# Fitting a helical minibinder to an Olsenella mRNA interferase

This site asks a binder to cover greasy side chains that lie among charged residues and exposed backbone groups. Burying nonpolar surface is generally favorable, but any polar group buried with it gives up water and needs another partner. The target is an mRNA interferase from Olsenella, possibly a single domain of the protein, and the binder is a 64-residue miniprotein.

Target sequence: MTPLEQGDLVEVSFTPAVGHEPAKSRPAVVLSTYGFNCRSSLVVVAPVTSTNNGYPLHVPLSTGLVRGYVQVEVLRCLDLERRGYELLGVVPEATMTRVMSHVRSIFDLR

Starting binder sequence: GRFETMSPEEHYEYMERALRRAIRKQRRFLRENPGISKERRRRIERLIKNLENALADVRRARRA

Backbone model:
């Protein structure tokens, strides 16, 4: 499978199954670059939520069947090869520009 | 680029250092700005917690 690229939109499980309930999956935006994703077991992602709570670091996303808000502040470093994922599409460039500006602000990057 | 020459262990170390630095930045901001709104303080505290969760992700992956 081709390694993931920054801006890819995936469906992935963030939690393990609980009791009789299956593990809950959510859309997530890939933040890490192709070069990083190729050489690491980790992919850095930000989940997408349907809830608009007005958080300054949330970024609206509407593409394909995915509608919601990218929660940059809830980023995770996950082994997607082990967890499994489904590629849903690609986040629009303008949206990714906003997403990455928030990522840079968290890590004090310009 | 930079990651093209890094070993897997160097990638994990880079990420762990970046996350620790981000956490320290946010904690320093809270110490230096006691007068911010309760809402803003709560958002920063939540961000710190989320960064700590991401740091735990990296540490788990390094041990695997």
């Amino acid at each position: 499978m081709t390694p993931l690229e920054q801006g890819d939109l995936v469906e992935v499980s963030f939690t393990p199954a609980v009791g009789h309930e299956p593990a809950k999956s959510r859309p997530a935006v890939v933040l890490s670059t192709y070069g990083f994703n190729c050489r690491s077991s980790l992919v850095v992602v930000a989940p997408v939520t349907s809830t608009n709570n007005g958080y300054p670091l949330h970024v609206p996303l509407s593409t394909g069947l995915v509608r919601g808000y990218v929660q940059v502040e809830v980023l995770r470093c996950l082994d997607l090869e082990r967890r499994g994922y489904e590629l849903l599409g690609v986040v629009p460039e303008a949206t990714m520009t906003r997403v990455m500006s928030h990522v840079r602000s968290i890590f004090d990057l310009r | 680029g930079r990651f093209e020459t890094m070993s897997p262990e160097e990638h994990y170390e880079y990420m762990e250092r970046a996350l620790r630095r981000a956490i320290r930045k946010q904690r320093r901001f809270l110490r230096e700005n006691p007068g911010i709104s309760k809402e803003r303080r709560r958002r920063i505290e939540r961000l710190i917690k989320n960064l700590e969760n991401a740091l735990a992700d990296v540490r788990r992956a390094r041990r695997a």

All structures and binding effects described here are predicted by computation, not measured in the laboratory.

At the start, the binder's first helix runs past target F36, R39, I106 and F107. Its second helix crosses target Y55, P56, E73, R76 and C77, and both helices reach target L42. Each design is made from the current lead, the best sequence so far, and compared with it.

## Design 1: P8K

P8K, in the binder's first helix, is predicted to stabilize the complex. The proline only grazes target R39, whereas the lysine packs against target S41. The benefit may come from the longer reach of lysine, or from restoring the backbone NH that proline lacks. The change is carried forward.

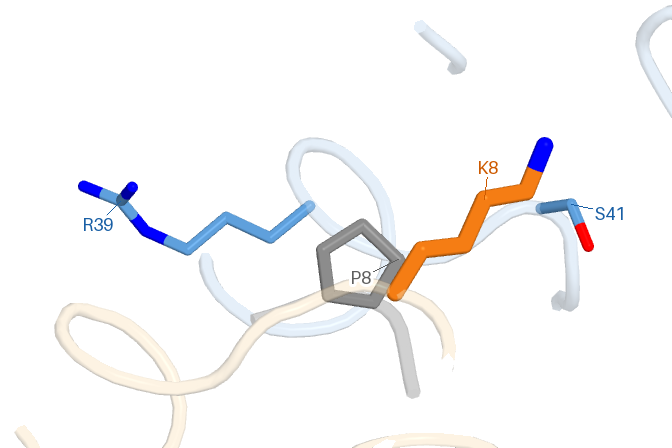
P8K near target R39 and S41, with the old side chain in gray, the new one in orange and target residues in blue. Dashes in these pictures mark polar contacts in a single prediction; the text counts only contacts that most of the models share.

## Design 2: H11A

H11A, also in the first helix, brings a predicted gain. The histidine packs against target F36, R39 and S40, which the alanine barely reaches. Binder Y12 trades its hydrogen bond to target S41 for one to the backbone of S40, where it also packs, and binder F3 gains a backbone hydrogen bond to target R39. Binder K8 leaves target S41, and binder V58 leaves target L42.

Removing the ring may let this end of the binder settle more comfortably, and alanine also favors a helix. This design becomes the current lead.

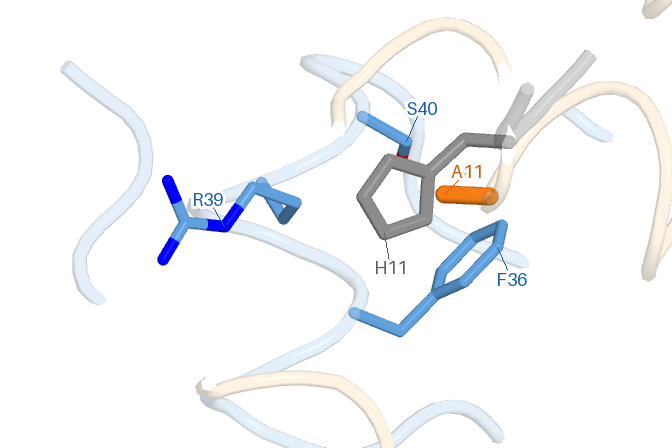
H11A beside target F36, R39 and S40.

## Design 3: K8R

With K8R, predicted binding is essentially unchanged. The lysine, which now rests on target S40, gives way to an arginine that hydrogen-bonds to the backbone of target R39. Farther along the helix, binder A18 and K25 pick up contacts with target F107 and D108, respectively. Either long, basic side chain seems to serve here, and the current lead keeps K8.

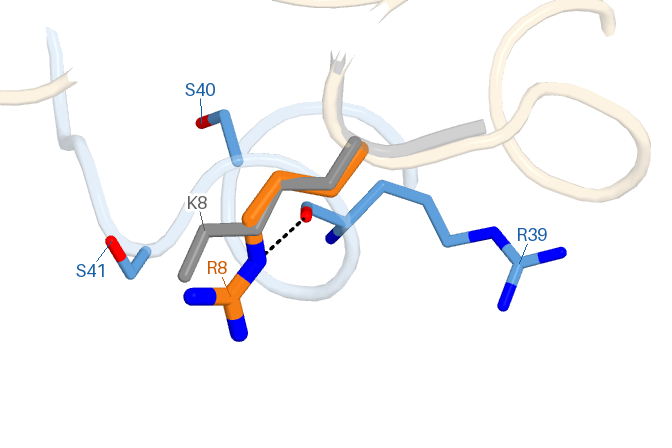
K8R with target R39, S40 and S41.

## Design 4: L19I and L51E

Together, L19I and L51E are predicted to destabilize the complex severely. In the current lead, L19 of the first helix packs on target F107, and L51 of the second packs on target I106. The variant cannot be placed on the target with confidence, so its contacts are unknown.

A carboxylate is costly to bury against isoleucine, and a beta-branched residue at 19 could disturb helix packing. Either change could be responsible, and both are dropped.

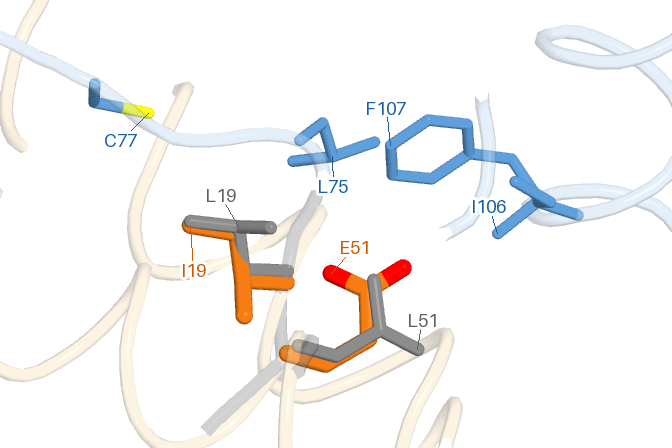
L19I and L51E laid onto the earlier design's pose, near target L75, C77, I106 and F107.

## Design 5: R43F

R43F, in the second helix, is predicted to be advantageous. In the current lead the arginine packs only on target P56, while the phenylalanine spreads across target Y55, P56, L57 and E73. Binder A18 also contacts target F107, and binder V58 regains target L42.

A flat, nonpolar ring probably suits this largely hydrophobic patch better than a flexible, charged chain does. F43 joins the current lead.

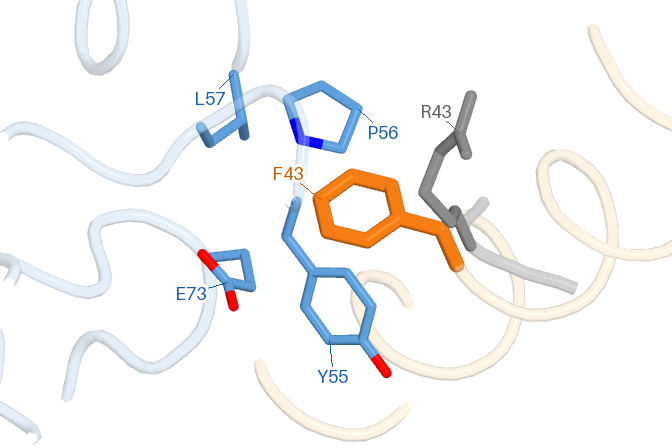
R43F against target Y55, P56, L57 and E73.

## Design 6: V58H

Predicted binding is much weaker with V58H, late in the second helix. Valine touches both L42 and C77 of the target, but histidine keeps only L42. Binder D57 loses its hydrogen bond to the backbone of target C77, and binder R46 loses one to target Y55. The larger, more polar ring appears to fit poorly where a compact hydrocarbon sat, so V58 stays.

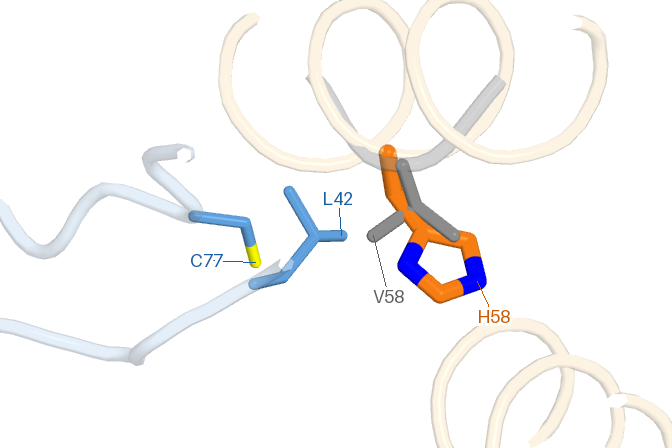
V58H next to target L42 and C77.

## Design 7: E4A

E4A, in the binder's N-terminal loop, is predicted to be tolerated, with no clear gain. Glutamate and alanine both hydrogen-bond to target R39 through their backbone. That interaction needs no particular side chain, which probably explains why the negative charge is dispensable. The current lead retains E4.

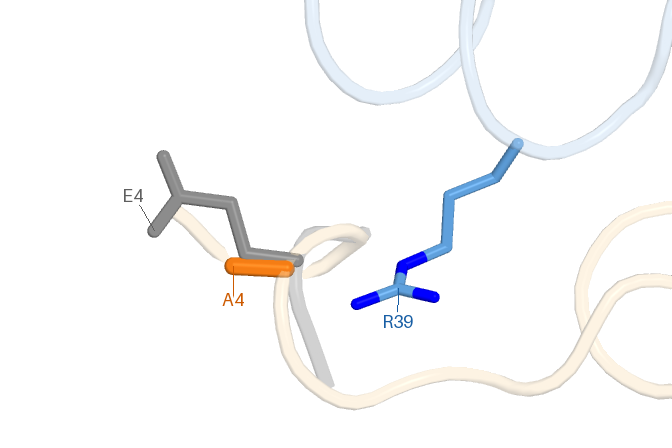
E4A alongside target R39.

## Design 8: L51M

L51M produces a large predicted loss. Leucine packs against target I106, whereas methionine makes only glancing contact. Both are nonpolar, so hydrophobicity alone seems insufficient: the branched shape of leucine may fill this space in a way that a flexible, linear chain cannot.

This sensitivity makes L51E a plausible cause of the loss in design 4, although it does not clear L19I. L51 is kept.

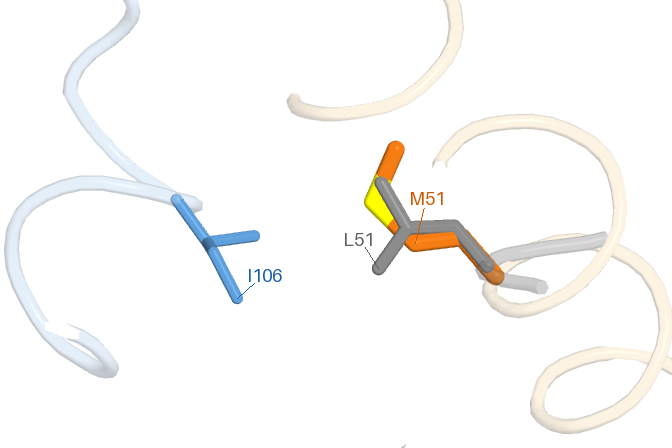
L51M facing target I106.

## Design 9: V58N

V58N is predicted to be highly damaging. Like histidine, asparagine keeps the contact with target L42 and loses the one with C77. On the other helix, binder K25 loses a hydrogen bond to the backbone of target S105.

Asparagine is close to valine in size, so bulk alone is unlikely to explain both results. The shared problem is more probably a polar group in a nonpolar setting. Valine remains in the current lead.

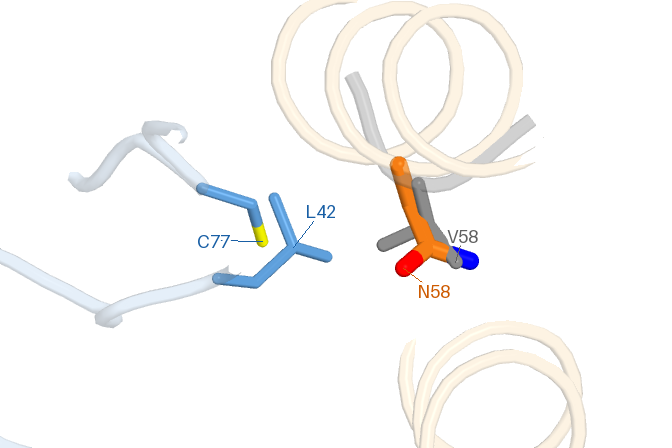
V58N near target L42 and C77.

## Design 10: G1D and Y12L

Combining G1D with Y12L gives stronger predicted binding. At the binder's N terminus, glycine has no consistent contact, and aspartate just brushes target T33 and G35. In the first helix, leucine preserves the tyrosine's packing on target S40 and L42 while giving up its hydrogen bond to the S40 backbone. Binder A11 shifts from target F36 to S40, and binder V58 loses contact with target L42.

Leucine may cover this surface without having to accommodate a hydroxyl, but neither change is tested alone, so the credit cannot be assigned. Both are carried forward.

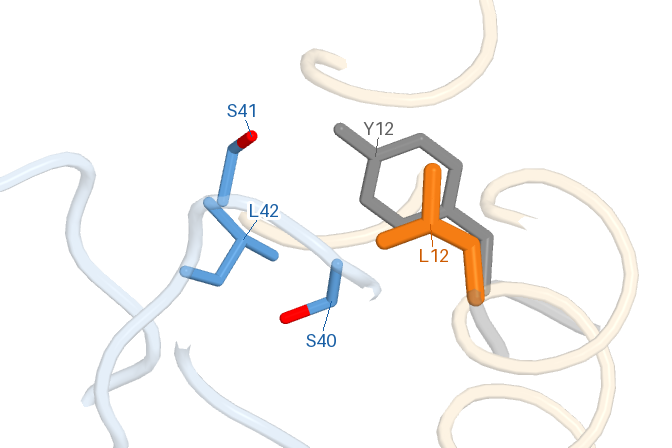
Y12L with target S40, S41 and L42.

## Design 11: E4L and D57E

E4L and D57E together leave predicted binding about where it was. Leucine at 4 keeps the backbone hydrogen bond to target R39 and adds packing on target Y34 and G35. In the second helix, D57 packs on target R76 and C77, forms a salt bridge with R76 and hydrogen-bonds to the C77 backbone. Glutamate keeps only the packing on C77.

Elsewhere, binder D1 engages target T33 and G35, and binder L51 reaches target L75, while binder F3, A11 and L12 each give up an interaction. These shifts may offset one another or simply matter little. Neither change is adopted.

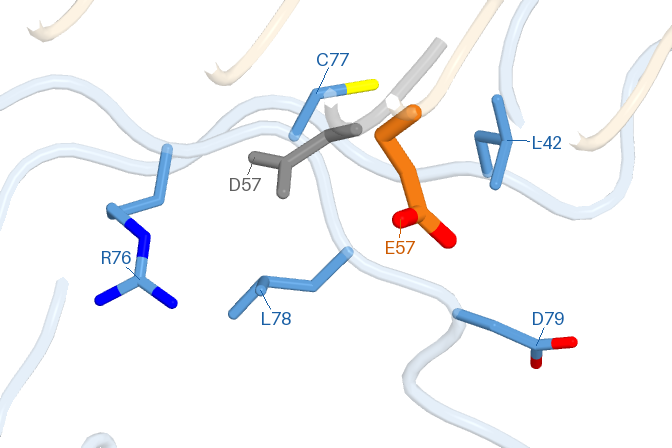
D57E among target L42, R76, C77, L78 and D79.

## Design 12: R46K

The predicted effect of R46K, in the second helix, is neutral. Both side chains lie against target Y55, suggesting that a long chain with a positive tip is adequate in either form. R46 stays.

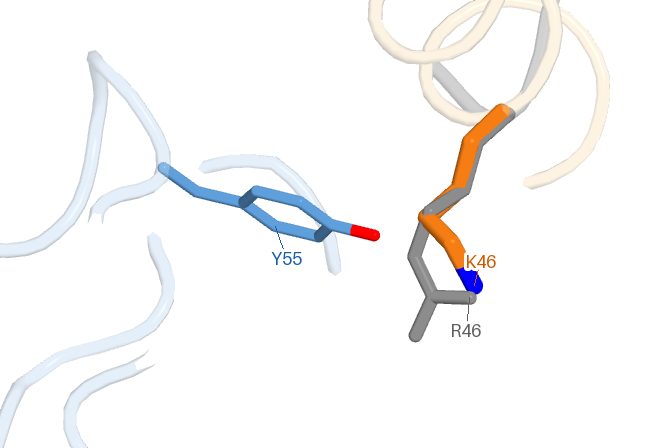
R46K beside target Y55.

## Design 13: D57E

On its own, D57E is predicted to be tolerated without improving binding. Glutamate again packs on target C77 but loses the salt bridge to R76 and the hydrogen bond to the C77 backbone. Binder D1 gains target T33 and binder L51 gains target L75, while binder F3, A11 and L12 lose interactions with target R39, S40 and L42, respectively.

The aspartate's polar bonds thus seem dispensable, perhaps because water competes for the same partners. The current lead keeps D57.

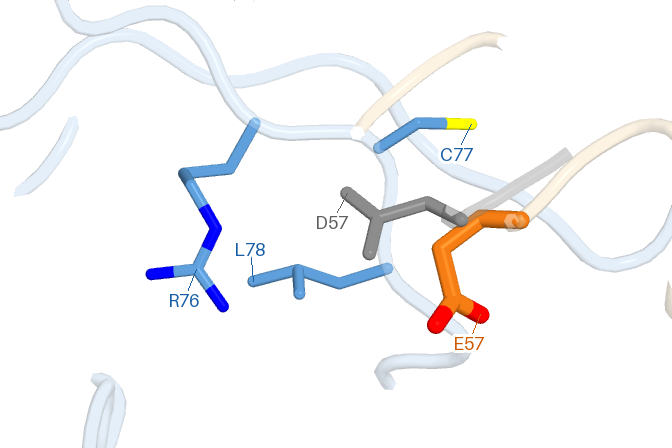
D57E with target R76, C77 and L78.

## Design 14: Y14E and D57E

Pairing Y14E with D57E is predicted to destabilize the complex. Position 14, in the first helix, has no lasting target contact as either tyrosine or glutamate. E57 packs on target L42 and C77 without the aspartate's polar bonds. Binder L51 gains target L75, binder K8 and A11 leave target S40, and binder F3 loses its hydrogen bond to target R39.

Since D57E alone is neutral, the loss points to Y14E or to the combination. The contacts do not clearly explain it, though the tyrosine might support the binder's own fold. Both changes are discarded.

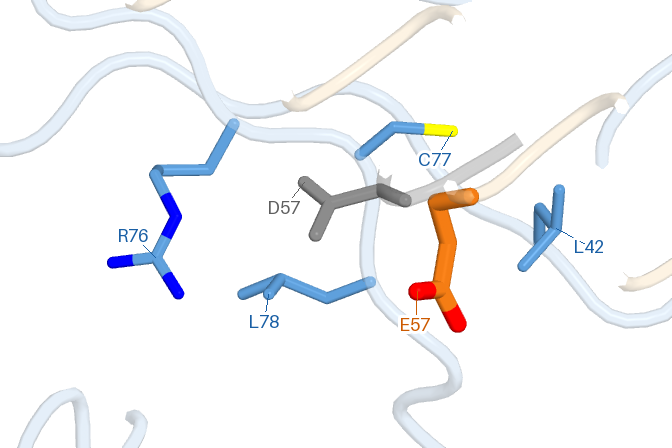
D57E near target L42, R76, C77 and L78.

## Design 15: L47A

Predicted binding is weaker with L47A. This second-helix leucine spans target E73 and I106, and alanine is too short to hold contact with either. The truncation probably leaves a gap one helical turn from binder L51, so L47 is retained.

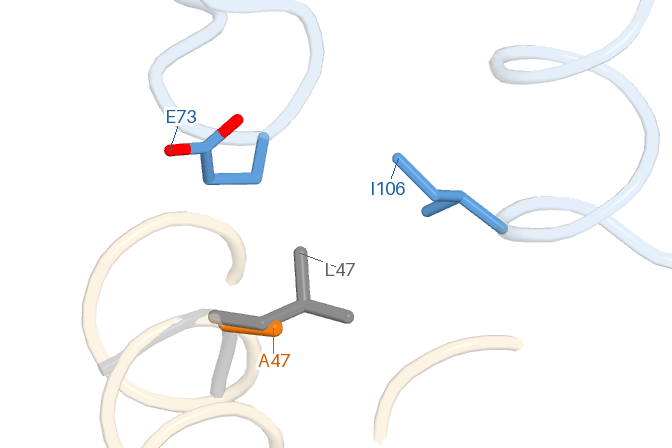
L47A opposite target E73 and I106.

## Design 16: A18L

A18L, in the first helix, makes no clear difference to predicted binding. Alanine and leucine both pack on target F107, but in the variant binder L47 loses contact with target I106. The added bulk may rearrange the packing without improving it. A18 stays.

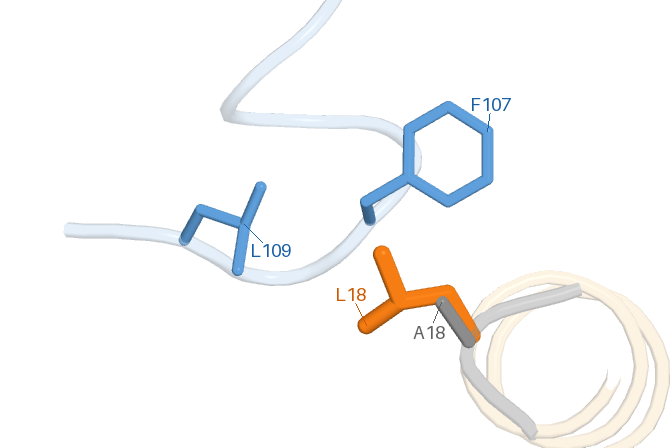
A18L near target F107 and L109.

## Design 17: Q26H

Q26H, farther along the first helix, is predicted to be neutral. Glutamine only skims target I106, whereas histidine hydrogen-bonds to its backbone. Binder M15 also gains contact with target V44. The new hydrogen bond may merely replace one with water, and the change is not kept.

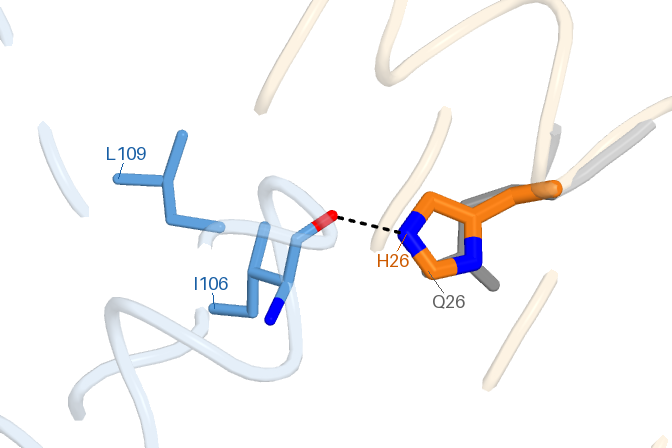
Q26H beside target I106 and L109.

## The final lead

The best sequence overall is design 10, which carries G1D, P8K, H11A, Y12L and R43F. Its predicted binding is much stronger than that of the starting binder, and its interface is modelled with confidence.

Final binder sequence: DRFETMSKEEALEYMERALRRAIRKQRRFLRENPGISKERRRFIERLIKNLENALADVRRARRA

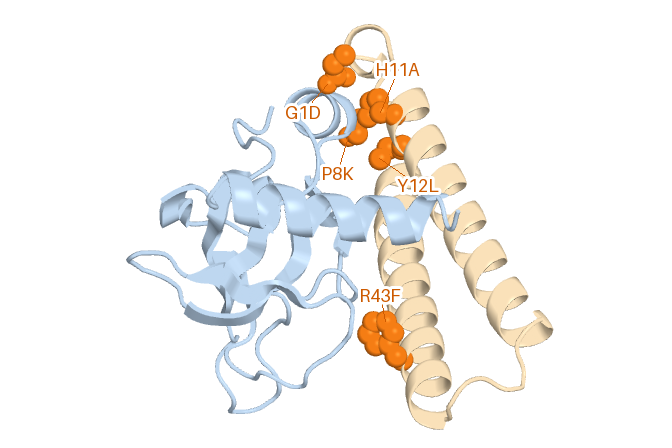
The final complex, with the target in pale blue, the binder in pale orange and side chains that differ from the start as orange spheres.

## What this target wants from a binder

The predictions favor well-fitted nonpolar side chains along the second helix: phenylalanine at 43 over target Y55, P56 and L57, leucines at 47 and 51 against target I106, and valine at 58 against target C77. On the first helix, binder M15 covers target F36, and binder L19 and A22 meet target F107, although none of these is tested alone.

Near target R39 to L42, the favored arrangement is a long, basic residue at 8 and alanine at 11, with leucine at 12 supported only alongside D1. The binder's N-terminal loop holds target R39 through its backbone, leaving position 4 flexible in its choice of side chain. The extra hydrogen bond from H26 brings no predicted gain, and losing the D57 salt bridge carries no clear cost.

The predictions argue against polar residues at 58, shortening L47 and replacing L51, even with methionine. They also call for caution with Y14E, although that position does not face the target closely enough to make steady contact.